User: The surface this minibinder covers on endoribonuclease YbeY, from the Patescibacteria group, spans strands, helices and loops, and mixes charged with nonpolar side chains.

Target sequence: MMIEINNRTYHKINLNLVKRLVNKFARAYKVEQKEISIAFIGDAEIKKLNRAYRQKDEPTDILSFAPLNNAESDVTGQAGEDNFLGELVIDYSQIKRQAGQFDHSARQEMIFILVHGLLHLVGYDDKTERGRKQMIKLGEKFIKKLKI

Starting binder: MEEILERKRGDKTARIRLEFDENGRVVDVEIDSNNARLAREAVKEALEKYLKDGLKKLPVKLVVNGKVREAVFEEVDPDLAYVLVMILLGLKQV

A model of the two together, with the target as the first chain:
């Protein structure tokens, strides 16, 4: 799978872990032919995105962005966007804080958050309680099989 | 006054032309590319580097493989350049 990673933070991100996780996920969900973009950004920048898209004026761990379906005109994607799975925008500082709060390693929390974002990109959502429970179950099942 | 930025990845190319006013503010952006993802990266880099102050209007023209999209963004916040890129490329938060 084509994976573009842009780390705009001072954090040392384990990029090999991210790539291996994403490739294993892509194989499991049969999206190996697609492309993905992953950006690591700081609290201030993700807070602005979270406000703009979710009306929450606070940092968040991850935001997921997927291409619009054919219900809306595609202006840019006729030649390129049909192979694009989407973009994940990640706040590693927030992940570290969450890991400390729940006695997780930062590595464990990163894996959990990344899998959650990937499930969103393949079309799962947590808008309902049933959807939320489904995503948790799928994420846990995938992580149990994960040898990275 | 203008600035040209280019990115290449194999046979994929993106070229960004920025036009500036007399105060050094970006007043026009034109993107020409054969790959939407590379165009996104180039636009993001350009806007983050050059969009320093709020703008009343920012015209943008995007050409990907001959398909043209034009938009005028209003009341542009320089810290939200990423949002502009997402809207331009037809991405939605999920």
């Amino acid at each position: 799978m084509m994976i573009e990673i842009n780390n705009r933070t001072y954090h040392k991100i384990n990029l090999n872990l991210v790539k291996r996780l994403v490739n294993k996920f892509a194989r499991a969900y049969k999206v190996e032919q697609k492309e993905i973009s992953i950006a690591f950004i700081g609290d201030a920048e993700i807070k602005k995105l979270n406000r703009a898209y979710r009306q929450k004026d606070e940092p968040t761990d991850i935001l997921s962005f997927a291409p619009l379906n054919n219900a809306e005109s595609d202006v840019t994607g006729q030649a390129g966007e049909d192979n694009f799975l989407g973009e994940l925008v990640i706040d590693y500082s927030q992940i570290k804080r969450q890991a400390g709060q729940f006695d997780h390693s930062a590595r464990q929390e990163m894996i959990f958050i990344l899998v959650h974002g990937l499930l969103h990109l393949v079309g799962y959502d947590d808008k309902t309680e049933r959807g939320r429970k489904q995503m948790i179950k799928l994420g846990e099942k995938f992580i149990k099989k994960l040898k990275i | 006054m203008e600035e040209i930025l280019e990115r290449k990845r194999g046979d994929k190319t993106a070229r960004i032309r920025l036009e500036f006013d007399e105060n050094g503010r970006v007043v026009d952006v034109e993107i020409d590319s054969n790959n939407a993802r590379l165009a996104r990266e180039a636009v993001k880099e350009a806007l983050e580097k050059y969009l320093k102050d709020g703008l009343k209007k920012l015209p943008v023209k995007l050409v990907v493989n001959g398909k043209v999209r034009e938009a005028v963004f209003e009341e542009v916040d320089p810290d939200l350049a990423y949002v502009l890129v997402m809207i331009l490329l037809g991405l939605k938060q999920v």

Advisor: The binder meets that surface mainly through its two helices and its C-terminal tail. All structures and binding outcomes here are computed estimates, and none has been measured. Each round is compared with the baseline, the best design so far.

User: Binder K92, in the tail, lies against target L68 and shares a backbone hydrogen bond with target A66. Is the K92A variant a weaker or stronger partner?

Advisor: Weaker, by prediction, so the baseline stays. The variant cannot be placed reliably, leaving its contacts unknown. Alanine may be too short to cover L68.

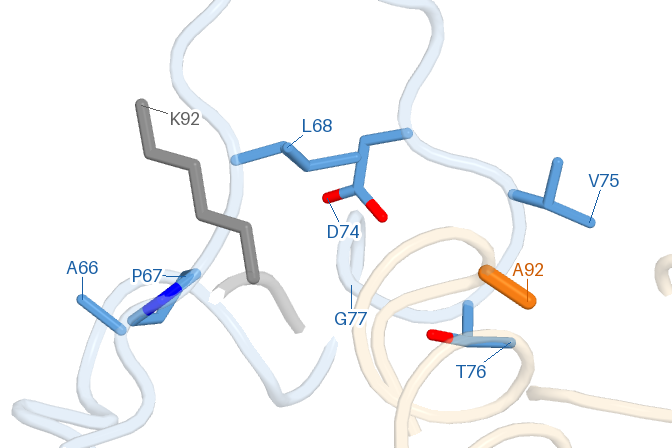
K92A laid onto the baseline pose near target A66, P67 and L68, with the old side chain gray, the new one orange and target residues blue. In every panel, a dashed line is a polar contact in that particular model; some don't hold up in repeat predictions, and the text doesn't count them.

User: Binder R40, in the first helix, hydrogen-bonds to target S37, touches F84 and forms a salt bridge with E87. Does R40K+K92R make the binder stick better?

Advisor: No, predicted binding worsens, again without a trustworthy placement. Both replacements keep their positive charge, so shape may matter, but neither can be blamed individually.

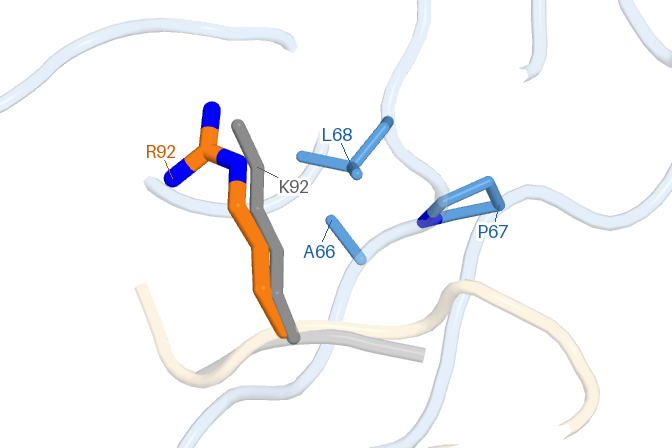
K92R near target A66, P67 and L68.

User: Binder Y82, in the second helix, rests against target L49 and E87. Would Y82K strengthen the grip?

Advisor: No, it is expected to weaken it. The binding arrangement is uncertain, though lysine is plausibly a poor substitute for a broad ring beside leucine.

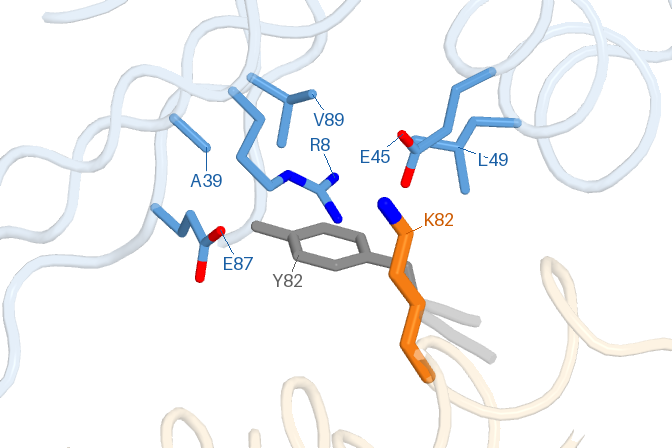
Y82K laid onto the baseline pose near target L49 and E87.

User: Binder E41, in the first helix, sits near the like-charged target E4. Is E41W a weaker or stronger partner?

Advisor: Much stronger, the predictions suggest, and it becomes the baseline. Tryptophan makes no lasting target contact, so the gain may come from removing repulsion. Nearby, binder R40 trades its salt bridge with target E87 for one with E35, which binder R37 gives up.

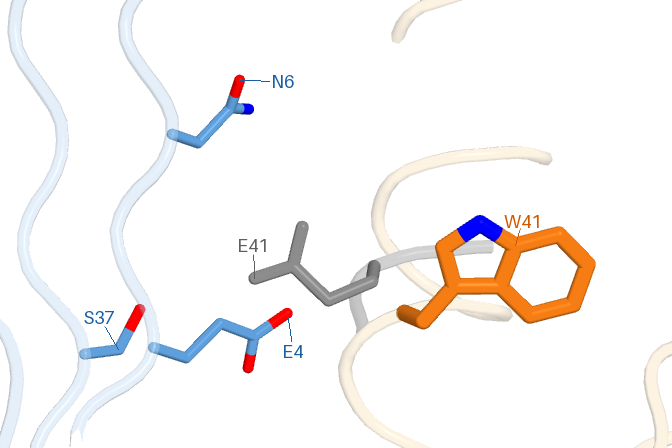
E41W near target E4, N6 and S37.

User: Binder Y82 now touches target L49 and hydrogen-bonds to E87. Does Y82N help it stick?

Advisor: No, modelled binding is far worse. Asparagine still touches L49 but loses the E87 bond. Together with the lysine result, this suggests the site suits tyrosine's combination of a nonpolar ring and a far-reaching hydroxyl.

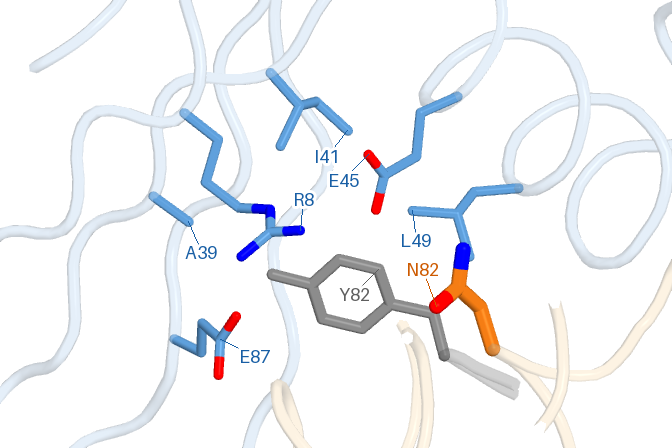
Y82N near target L49 and E87.

User: Binder Q93, in the tail, lies against target Y53, R54 and F65. Would Q93T tighten the grip?

Advisor: No, the predicted grip is much weaker. Threonine keeps Y53 and F65 but loses R54, probably because it is too short to fill the site.

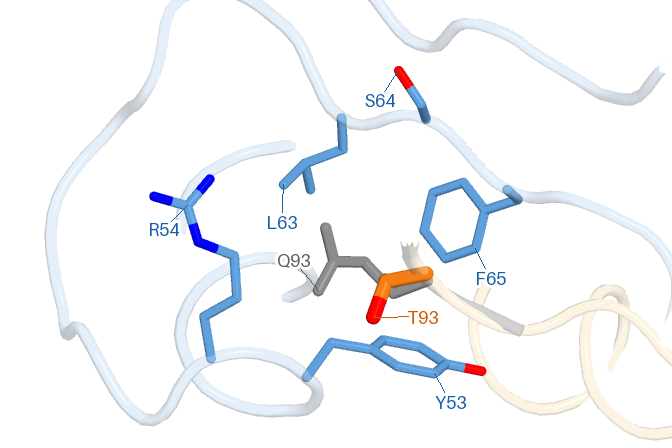
Q93T near target Y53, R54 and F65.

User: Binder L91, also in the tail, nestles against target A66, P67 and F84. Is L91Y weaker or stronger?

Advisor: Far weaker, as computed. The binder settles into a different position, with residue 91 touching target F65 and T76 and making a backbone-mediated hydrogen bond to Y53. Binder R40 and K44 lose their salt bridges to target E35 and E87. The ring seems too bulky for leucine's niche.

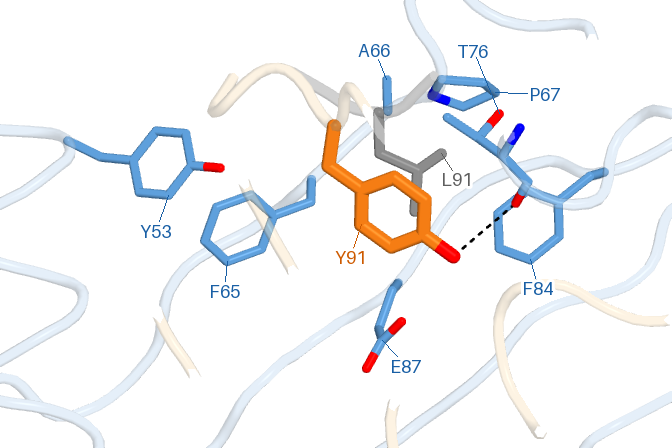
L91Y near target Y53, F65, A66, P67, T76 and F84.

User: Binder M86, in the second helix, contacts target F65 and E87. Does M86F improve sticking?

Advisor: No, predicted binding stays roughly where it was, and methionine remains. Phenylalanine additionally reaches target Y53 and V89, but binder Y82 loses its hydrogen bond to E87. The gains and the loss may cancel.

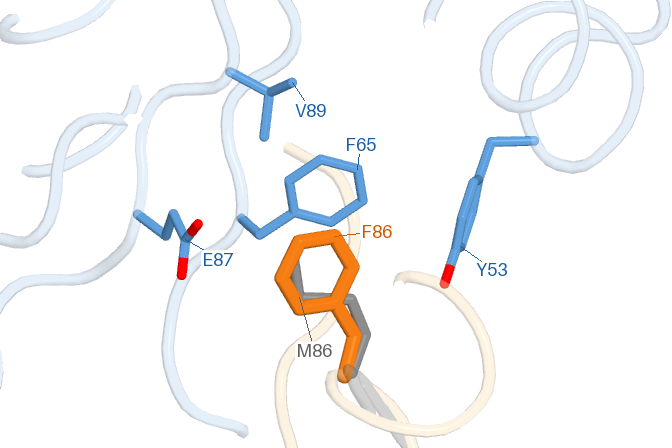
M86F near target Y53, F65, E87 and V89.

User: Binder D79, in the same helix, forms a salt bridge with target K48. Would D79L strengthen the hold?

Advisor: No, the modelled hold weakens greatly. Leucine touches target E45 and K48 but cannot pair with a charge, and binder R40 loses target E35 and F84. A greasy side chain probably suits this charged patch poorly.

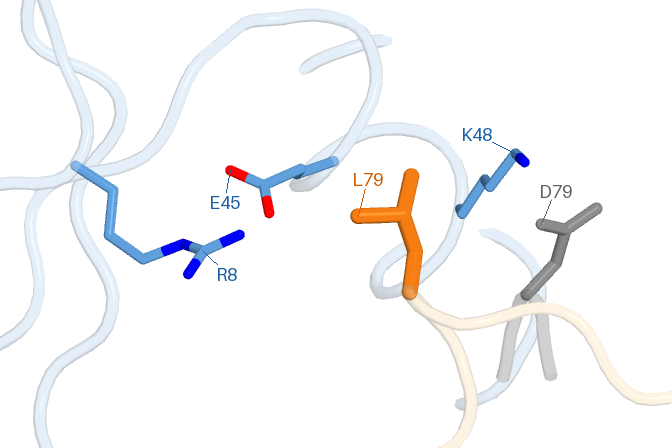
D79L near target E45 and K48.

User: Binder E48, in the first helix, forms a salt bridge with target R8, while binder Q93 meets target Y53, R54 and F65. Is E48N+Q93L a weaker or stronger partner?

Advisor: Stronger, by prediction, and both replacements enter the baseline. Asparagine only grazes R8, while leucine keeps glutamine's partners and also reaches target L63. Leucine may fill this largely nonpolar site where threonine falls short, but neither replacement is tested alone, so the credit cannot be divided.

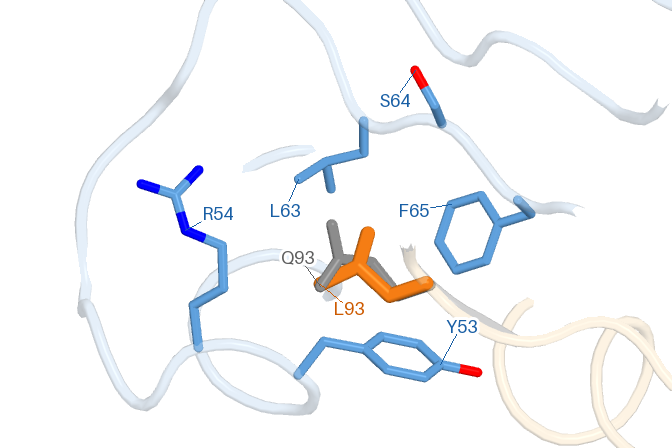
Q93L near target Y53, R54, L63 and F65.

User: Binder V64, on a strand, touches target T76. Does V64M make it stick better?

Advisor: No, computed binding is far worse. Methionine still touches T76, so the local contact does not explain the drop. Elsewhere, binder R40 switches from target E35 to E87, and binder K44 loses its bond to target S37.

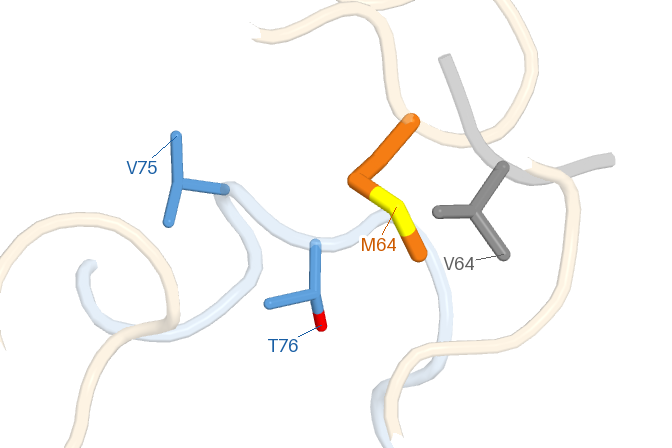
V64M near target V75 and T76.

User: Binder R40 now has salt bridges to target E35 and D82 and leans on F84. Would R40Y strengthen the grip?

Advisor: No, a much weaker grip is predicted. Tyrosine abandons those partners and hydrogen-bonds to target E87, while binder Y82 loses its own bond there. The acidic patch likely favors arginine's charge, and perhaps its shape too, although the earlier lysine came with another replacement.

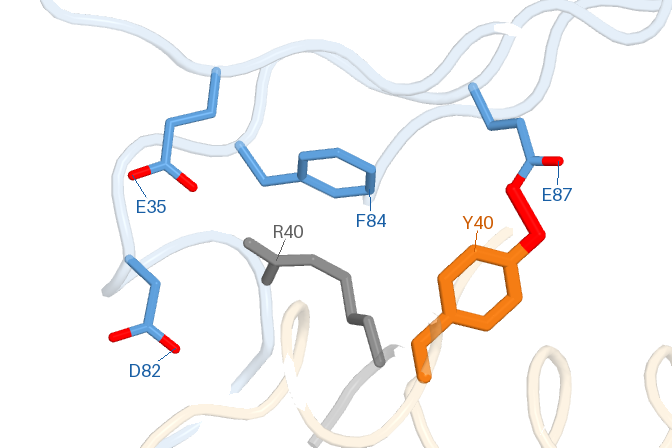
R40Y near target E35, D82, F84 and E87.

User: Binder M86 still meets target F65 and E87. Is M86I weaker or stronger?

Advisor: Stronger, it appears from the predictions, and it joins the baseline. Isoleucine sits against target Y53 and F65. Binder D77 takes over the salt bridge to target K48 from binder D79, binder N48 gains a backbone-mediated bond to target R8, and binder G90 loses its backbone bond to target L68. A compact, branched side chain may fit the aromatic pair without disturbing its neighbors as phenylalanine seems to.

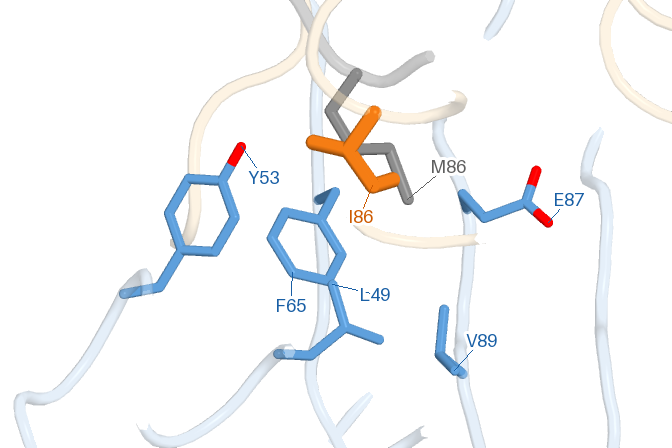
M86I near target Y53, F65 and E87.

User: Binder K44, in the first helix, hydrogen-bonds to target S37 and forms a salt bridge with E87. Does K44G help the binder stick?

Advisor: No, expected binding falls sharply. Glycine offers only a backbone bond to target R8, and binder R40 leaves target E35 and D82 for E87. Losing lysine probably unsettles this charge network, and glycine may also loosen the helix.

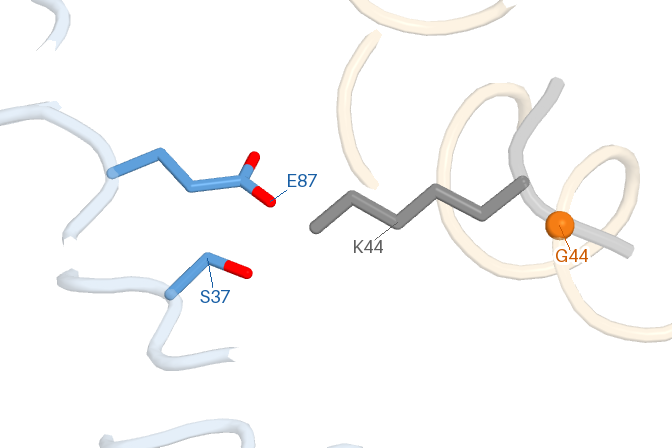
K44G near target S37 and E87.

User: Binder R37, earlier in that helix, touches target M2 and E35. Would R37A firm up the grip?

Advisor: No, the predicted grip hardly changes, and the baseline stays. Alanine only brushes E35, suggesting that arginine's contacts here add little.

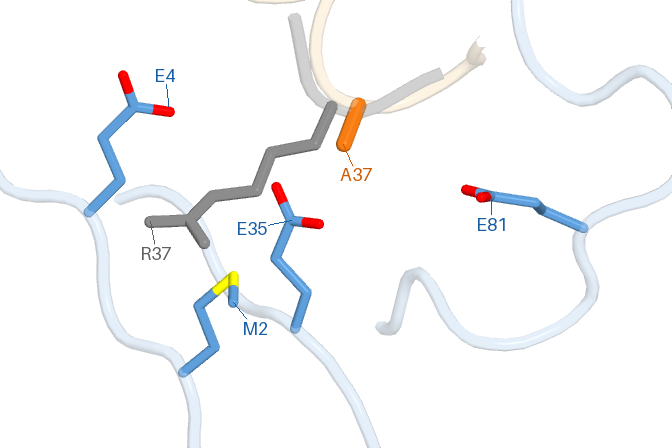
R37A near target M2 and E35.

User: Binder D77, in a loop, forms a salt bridge with target K48. Is D77E a weaker or stronger partner?

Advisor: Apparently neither, as modelled, so aspartate stays. Glutamate keeps the bridge, which suggests either acid's length will do.

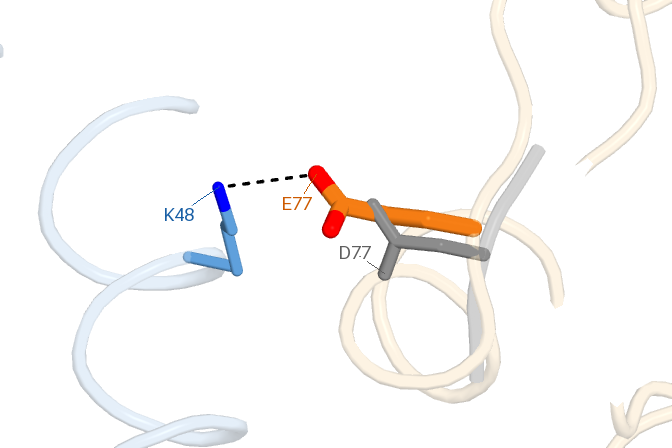
D77E near target K48.

User: Binder R37 touches target M2 and E35, and binder L80, in the second helix, rests on target K48. Does R37F+L80E make it stick better?

Advisor: No, predicted binding is far worse. Phenylalanine spreads across target M2, E4, E35, I36 and F84, and glutamate forms a salt bridge with K48. However, binder R40 loses its bridges to target E35 and D82. That loss may outweigh the additions, though neither replacement can be singled out.

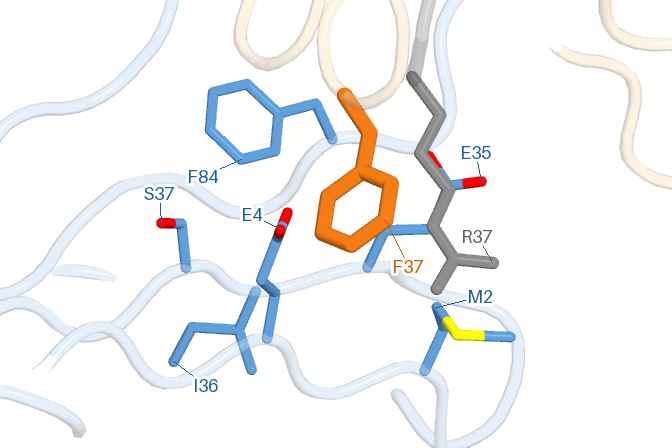
R37F near target M2, E4, E35, I36 and F84.

User: Binder D53, in a loop, has no persistent target contact. Would D53E strengthen the grip?

Advisor: No, computed binding is about the same, and the baseline stays. Glutamate also stays clear of the target, so this conservative change probably has little to affect.

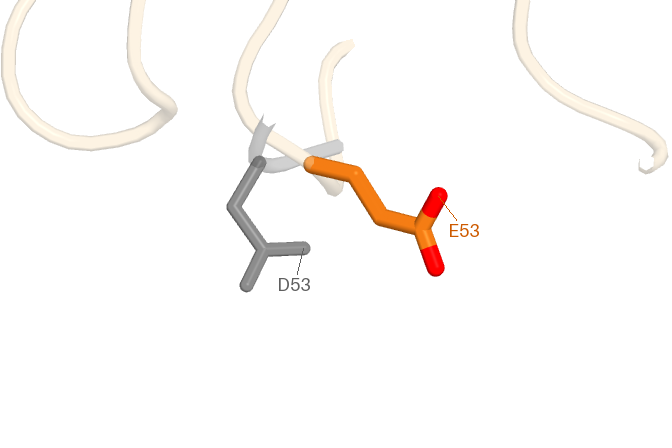
D53E, with no target residue close enough to be drawn.

User: Which design comes out best overall?

Advisor: The one carrying E41W+E48N+M86I+Q93L. It is predicted to bind far better than the starting design, and its interface is modelled with confidence.

Final binder: MEEILERKRGDKTARIRLEFDENGRVVDVEIDSNNARLARWAVKEALNKYLKDGLKKLPVKLVVNGKVREAVFEEVDPDLAYVLVIILLGLKLV

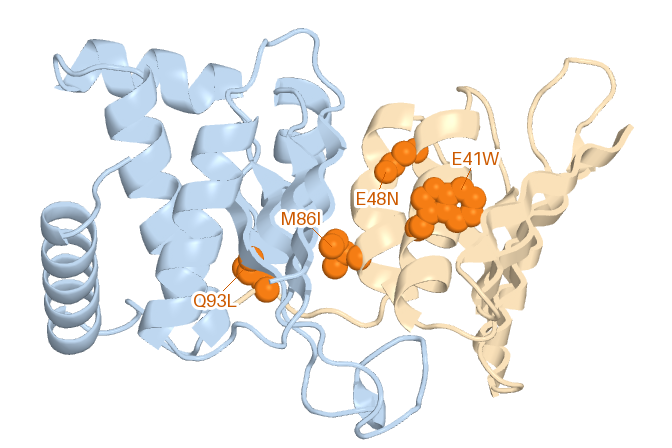
The whole final complex, with the target pale blue, the binder pale orange and side chains that differ from the start as orange spheres.

User: What does this target want from a binder?

Advisor: The predictions favor positive charge facing its acidic patch: binder R40 for target E35 and D82, and binder K44 for target E87. They favor an acid near target K48, supplied by binder D77, with binder D79 alongside. At binder 41, near target E4, neutral tryptophan is preferred to glutamate.

For the nonpolar surface, they favor tyrosine at binder 82, covering target L49 while bonding to E87, and compact isoleucine at 86 against target Y53 and F65. In the tail, they favor leucine at 91 and lysine at 92, with binder K92 and V94 making backbone bonds to target A66 and S64. Leucine at 93 is supported only together with asparagine at 48. Binder 37 tolerates alanine, and 53 and 77 accept either acid.

The predictions argue against shortening the side chains at binder 44, 82, 92 or 93, adding bulk at 64 or 91, and putting leucine at 79. They also caution against chasing extra contacts at the expense of the salt bridges made by binder R40.